Researcher: The target is an ABM domain-containing protein from Hyphomonadaceae: MHHQRLFQRRGGTRNVLVTFDVKPEYTDALIEAFLDVTPDSRGAPGNIRFDLYQAIEAPNTLVLFERWENVAAHEAHLAQDYNAPVSAVMADALEEPLSPATRILAVDASE

The starting antibody Fv is: VH: QVQLVQSGAEVKKPGSSVKVSCKASGYTFTVYNIHWVRQAPGQGLEWMGWISANDGDTQYNEKFKGRVTITADKSTSTAYMELSSLRSEDTAVYYCARKRSGAYYWGQGTTVTVSS VL: DIQMTQSPSSLSASVGDRVTITCKASQNIGKMLAWYQQKPGKAPKSLISSANSLQSGVPSRFSGSGSGTDFTLTISSLQPEDFATYFCQQRYSTPYTFGQGTKVEIK

Modeller: All structures and effects discussed here come from computation, not from experiment.

Researcher: Numbering each chain sequentially, with H: and L: for heavy and light and no prefix for the target, what does L:Y96→F in CDR-L3 do?

Modeller: It is predicted to be strongly deleterious. The tyrosine lies against D81 and hydrogen-bonds to it, whereas phenylalanine keeps no stable contact. Only the hydroxyl is removed, which suggests that this position needs a hydrogen-bond donor for the carboxylate.

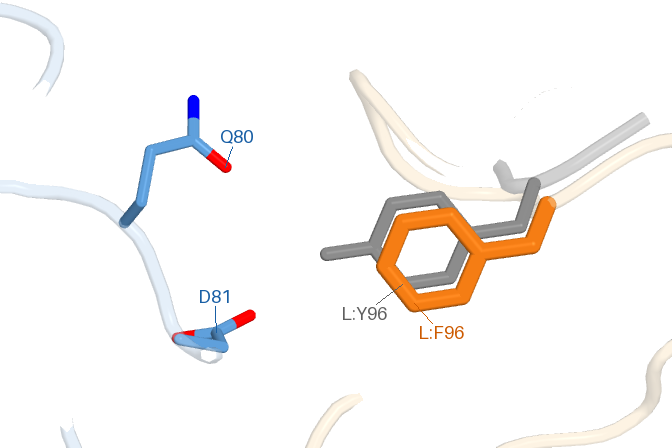
L:Y96→F is shown near Q80 and D81, with the old side chain gray, the new one orange and target residues blue. In every panel, a dashed line is a polar contact in that particular model; the text goes by what most predictions agree on, which may be fewer bonds.

Researcher: And L:Y96→N at the same position?

Modeller: The modelled interaction gets weaker, so the starting design remains the current lead. Both the bond and the packing with D81 disappear. Asparagine can donate hydrogen bonds, but is probably too short to deliver one here.

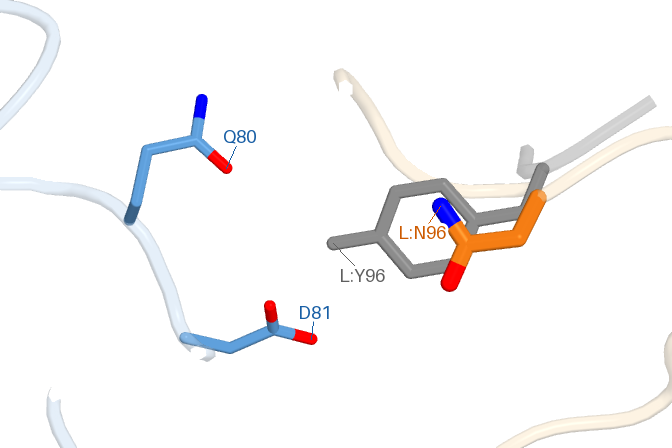
L:Y96→N is shown beside target Q80 and D81.

Researcher: What about H:Y32→D in CDR-H1?

Modeller: That is computed to be highly unfavorable. A ring resting on D36 and P85 gives way to a negative charge close to D36, so repulsion probably compounds the lost packing. Elsewhere, H:W50 loses its hydrogen bond to D81.

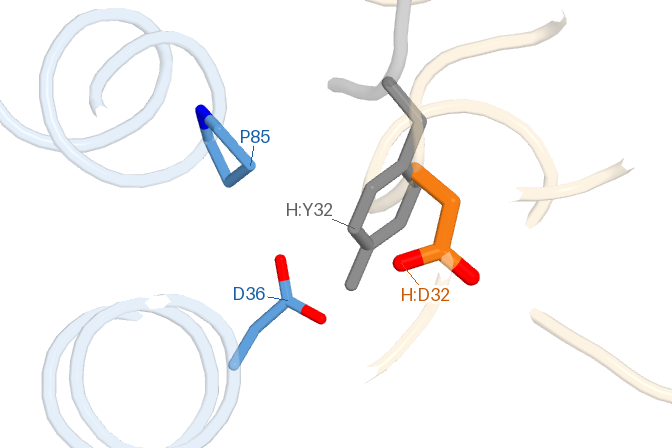
H:Y32→D appears with target D36 and P85.

Researcher: The next step pairs H:S101→G in CDR-H3 with L:R91→K in CDR-L3.

Modeller: The pair is expected to hurt. Serine hydrogen-bonds to D36 through both backbone and side chain, while glycine only grazes D36 and D40. The lysine brushes Q80, where arginine had no lasting contact, and the H:W50 bond to D81 goes again. Losing the D36 bonds is a plausible cause, though neither change is tested alone.

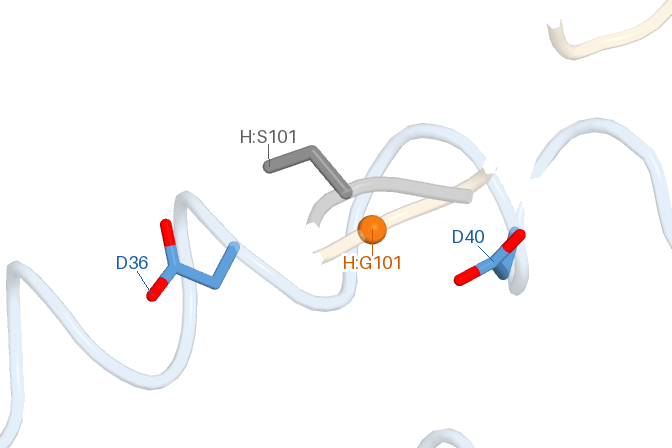
H:S101→G is drawn with target D36 and D40.

Researcher: How does H:Y32→N fare alongside L:G30→T in CDR-L1?

Modeller: Together they are predicted to diminish binding sharply. In the current lead, H:Y32 sits against D36 and P85, and L:G30 just skims G43 and P45. The variant cannot be placed reliably on the target, so its contacts are unknown. The result fits a need for the tyrosine ring, but threonine may contribute too.

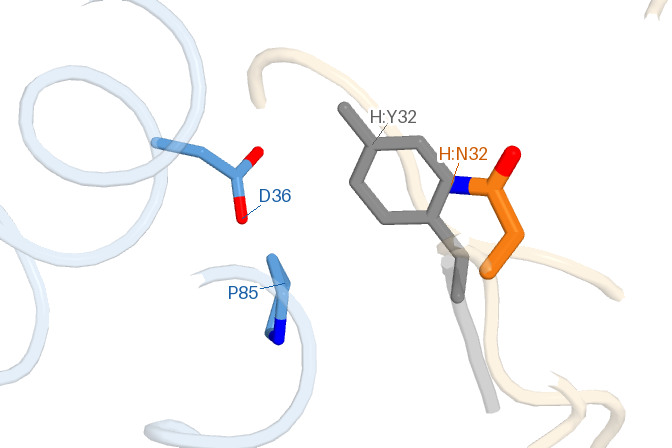
H:Y32→N is overlaid on the earlier design's pose, near target D36 and P85.

Researcher: What of H:V31→Y in CDR-H1 with L:M32→Q in CDR-L1?

Modeller: The modelled interaction gets much weaker. Valine had rested on P85, and methionine on D40, A44 and Y82. No dependable arrangement emerges for the variant. Extra bulk at one site or extra polarity at the other might disturb that packing.

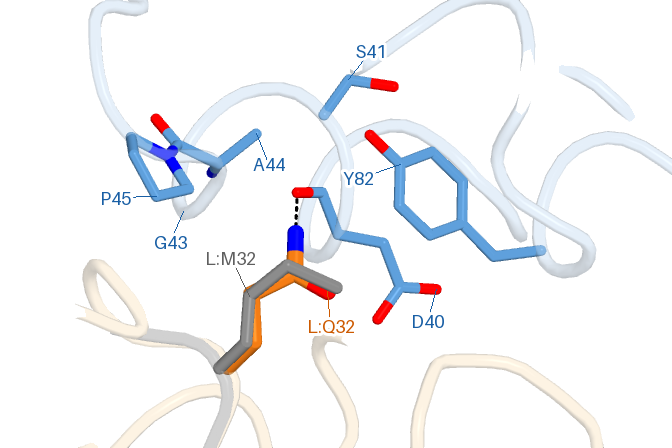
L:M32→Q is shown among target D40, S41, G43, A44, P45 and Y82.

Researcher: And L:M32→I with L:S53→R in CDR-L2?

Modeller: This is predicted to be beneficial, and it becomes the current lead. Isoleucine keeps A44 and Y82 and exchanges D40 for G43, while arginine reaches P39, where serine had no steady partner. A branched hydrophobic group may suit the small G43 and A44, and a long side chain may add useful surface against proline, but their shares cannot be separated.

The heavy chain's contacts also shift. H:N33 and H:H35 replace H:W50 as hydrogen-bond partners of D81, and H:K99 leaves its salt bridge with D40 to lie against D81.

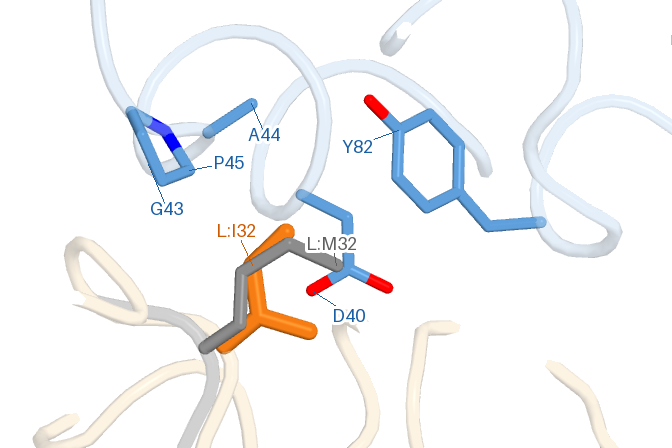
L:M32→I appears with target D40, G43, A44, P45 and Y82.

Researcher: From there, what do H:T30→D in CDR-H1 and L:Y92→H in CDR-L3 do?

Modeller: They are expected to hurt badly. Threonine had only a glancing contact with A88, but tyrosine covered P45 and Q80 and made a backbone hydrogen bond to Q80. With no trustworthy pose for the variant, the smaller ring and the added negative charge both remain suspects.

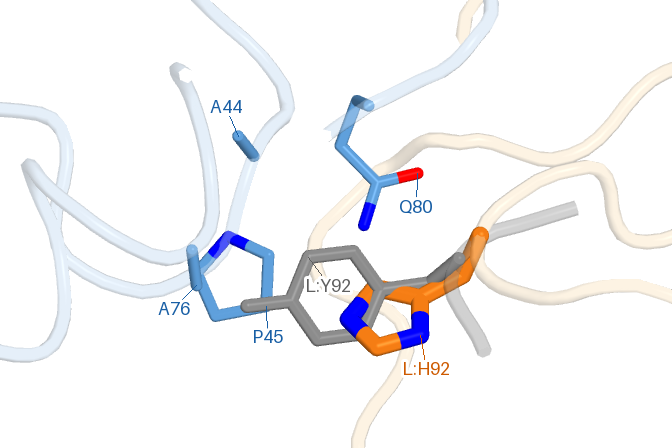
L:Y92→H is drawn near target A44, P45, A76 and Q80.

Researcher: Suppose L:I32→P is combined with L:Y96→F.

Modeller: That is computed to be very unfavorable. Isoleucine had contacted G43, A44 and Y82, and tyrosine had bonded to D81; the new contacts are uncertain. Phenylalanine was already costly alone in the starting design, and proline may additionally distort CDR-L1.

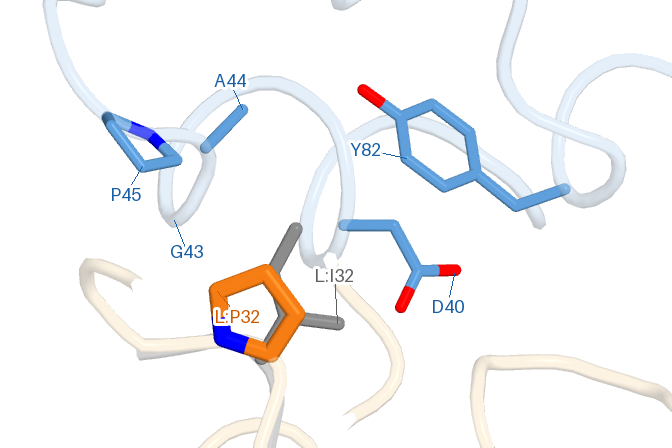
L:I32→P is shown with target D40, G43, A44, P45 and Y82.

Researcher: What does H:V31→F do alone?

Modeller: It is predicted to diminish binding greatly. Valine fits against P85, and with phenylalanine the complex has no convincing pose. Taken with the earlier tyrosine variant, this suggests too little room for an aromatic ring.

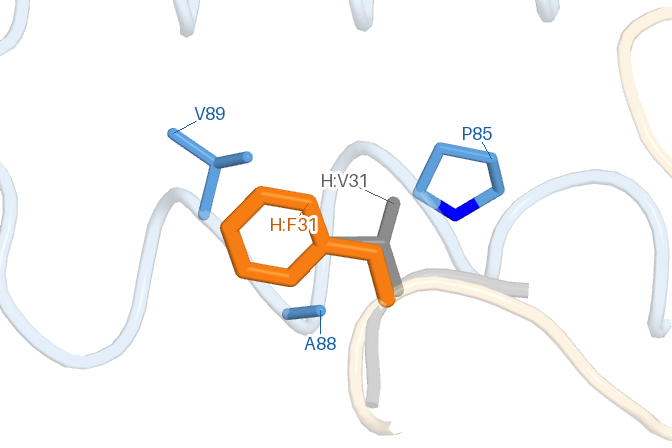
H:V31→F is laid onto the earlier design's pose beside target P85, A88 and V89.

Researcher: And L:Y96→W?

Modeller: The modelled interaction becomes far weaker. The hydroxyl that bonded to D81 is gone, and the variant's placement is unresolved. Tryptophan does have a donor, but its bulkier ring probably cannot present it in the same spot.

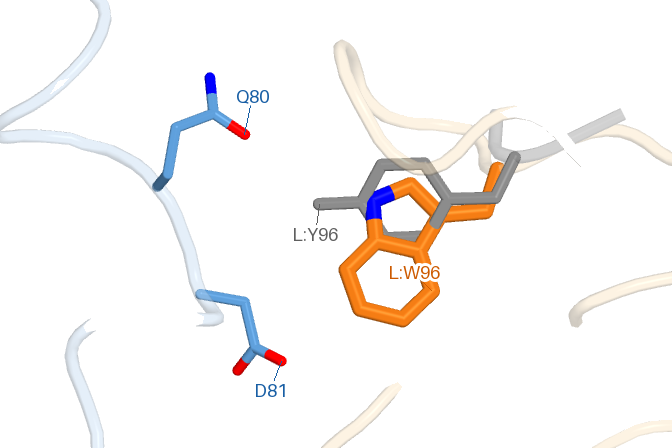
L:Y96→W appears next to target Q80 and D81.

Researcher: Another step joins H:V31→F to H:H35→R, both in CDR-H1.

Modeller: It is predicted to be severely deleterious. It replaces valine on P85 and a histidine bonded to D81, and yields no reliable structure of the complex. Since phenylalanine alone is expected to hurt badly, this says little about arginine.

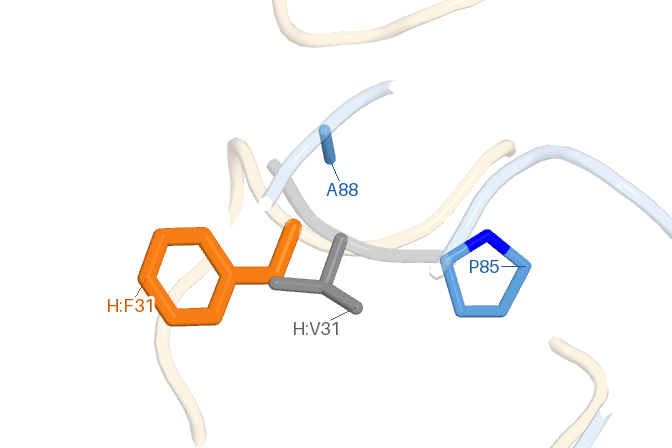
H:V31→F is superimposed on the earlier design's pose with target P85 and A88.

Researcher: What about H:K99→N in CDR-H3, L:K31→N in CDR-L1 and L:R53→V together?

Modeller: The trio is computed to be strongly unfavorable. At H:99, packing and a salt bridge with D81 reduce to a hydrogen bond. Valine loses P39, while L:N31 preserves the packing and backbone-to-backbone bond with G43. Elsewhere, hydrogen bonds around D36 rearrange and L:I32 loses Y82. The missing charge pair and P39 contact are plausible causes, though neither is isolated.

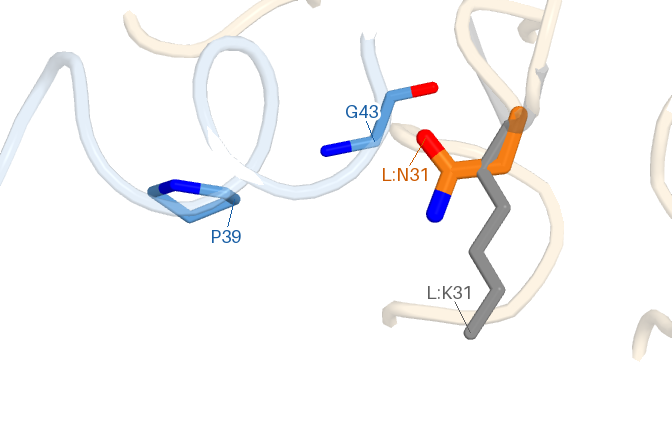
L:K31→N is drawn with target P39 and G43.

Researcher: How does L:R53→I fare by itself?

Modeller: It is predicted to be neutral, and the current lead keeps arginine. Both side chains lie against P39, which suggests that nonpolar contact matters more there than charge.

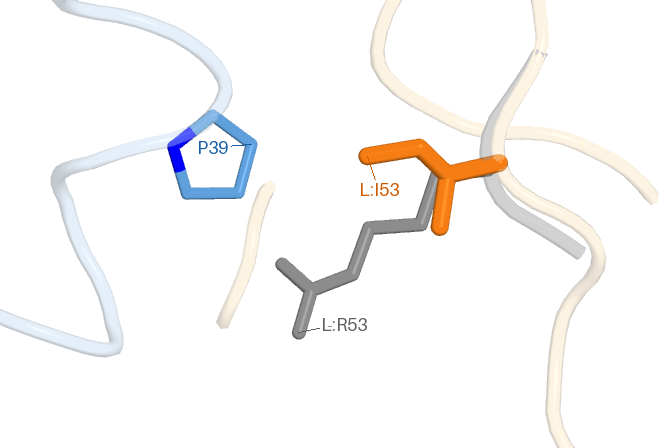
L:R53→I is shown beside target P39.

Researcher: And H:N33→R in CDR-H1 with H:R100→K in CDR-H3?

Modeller: The modelled interaction stays about the same, so neither is kept. H:R33 replaces asparagine's hydrogen bond to D81 with a salt bridge, a bond to its backbone and packing against D81 and A84. At H:100, the salt bridge moves from D36 to E32. H:V31 gains V89 and L:I32 trades Y82 for D40, but H:W50 and H:K99 stop packing against D81. Gains and losses may simply cancel.

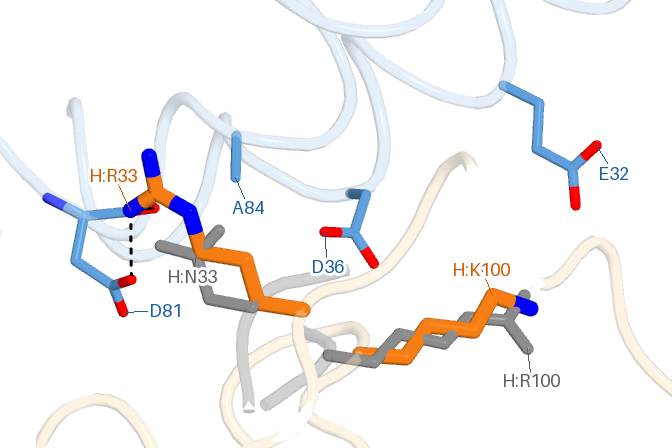
H:N33→R and H:R100→K appear with target E32, D36, D81 and A84.

Researcher: What happens with L:Y92→W?

Modeller: It is predicted to boost binding and joins the current lead. Tryptophan retains the contacts with P45 and Q80, including the backbone hydrogen bond, and extends to A44 and A76. Its larger ring probably covers this mostly nonpolar patch more fully. Meanwhile, L:I32 swaps Y82 for D40, and H:K99 loses its packing against D81 but keeps the salt bridge.

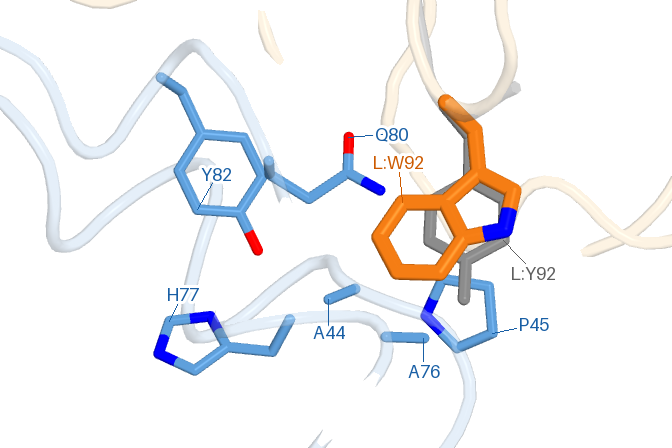
L:Y92→W is shown among target A44, P45, A76, H77, Q80 and Y82.

Researcher: And H:N54→H in CDR-H2, together with H:K99→Q and L:Y96→K?

Modeller: The modelled interaction gets stronger, and all three enter the current lead. Histidine rests on A88 as asparagine did. Glutamine gives up the salt bridge to D81 and only brushes D81 and Y82, while L:K96 forms a salt bridge to D81 in place of tyrosine's hydrogen bond and packing. The positive partner thus switches chains. Lysine plausibly supplies the well-placed donor that phenylalanine, asparagine and tryptophan could not, although no single change can take the credit.

Around D81, H:W50 regains its hydrogen bond as H:N33 and H:H35 lose theirs. At D36, H:Y32 gains a hydrogen bond and H:R100 adds packing, while the bond from the H:S101 backbone disappears.

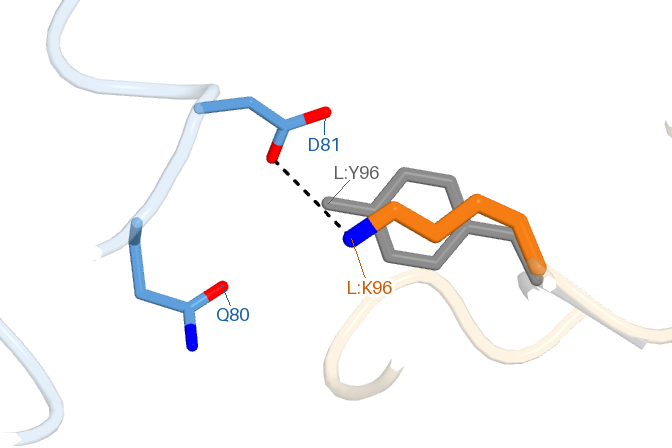
L:Y96→K is drawn beside target Q80 and D81.

Researcher: Which design is best overall?

Modeller: The one carrying L:M32→I, L:S53→R, L:Y92→W, L:Y96→K, H:N54→H and H:K99→Q. It is computed to be far more favorable than the start, and its interface is predicted with confidence.

Its sequence is: VH: QVQLVQSGAEVKKPGSSVKVSCKASGYTFTVYNIHWVRQAPGQGLEWMGWISAHDGDTQYNEKFKGRVTITADKSTSTAYMELSSLRSEDTAVYYCARQRSGAYYWGQGTTVTVSS VL: DIQMTQSPSSLSASVGDRVTITCKASQNIGKILAWYQQKPGKAPKSLISSANRLQSGVPSRFSGSGSGTDFTLTISSLQPEDFATYFCQQRWSTPKTFGQGTKVEIK

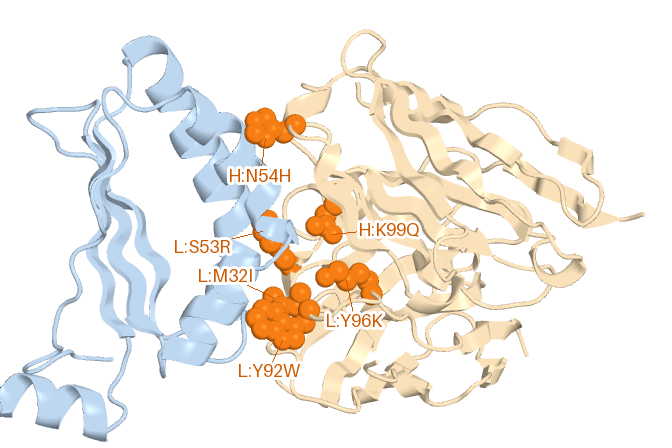
The whole final complex shows the target in pale blue, the binder in pale orange and side chains that differ from the start as orange spheres.

Researcher: So what does this target want from a binder?

Modeller: The predictions favor positive charges and hydrogen-bond donors that reach the acidic residues on its helices. In the best design, L:K96 and H:W50 meet D81, while L:R91 and L:S50 meet D40. H:R100 pairs with E32 and D36, supported at D36 by H:Y32 and H:S101.

They also favor packing matched to each site: a broad aromatic at L:92 over A44, P45, A76 and Q80, a hydrophobic residue such as isoleucine at L:32, and compact valine at H:31 with tyrosine at H:32 against P85. Either arginine or isoleucine at L:53 serves P39, and the backbone of L:31 holds G43.

They disfavor aromatics at H:31, an acid at H:32 beside D36, and residues at L:96 that cannot bond to D81. Glycine at H:101, glutamine or proline at L:32 and histidine at L:92 also look risky, although each appears only in combination with another change.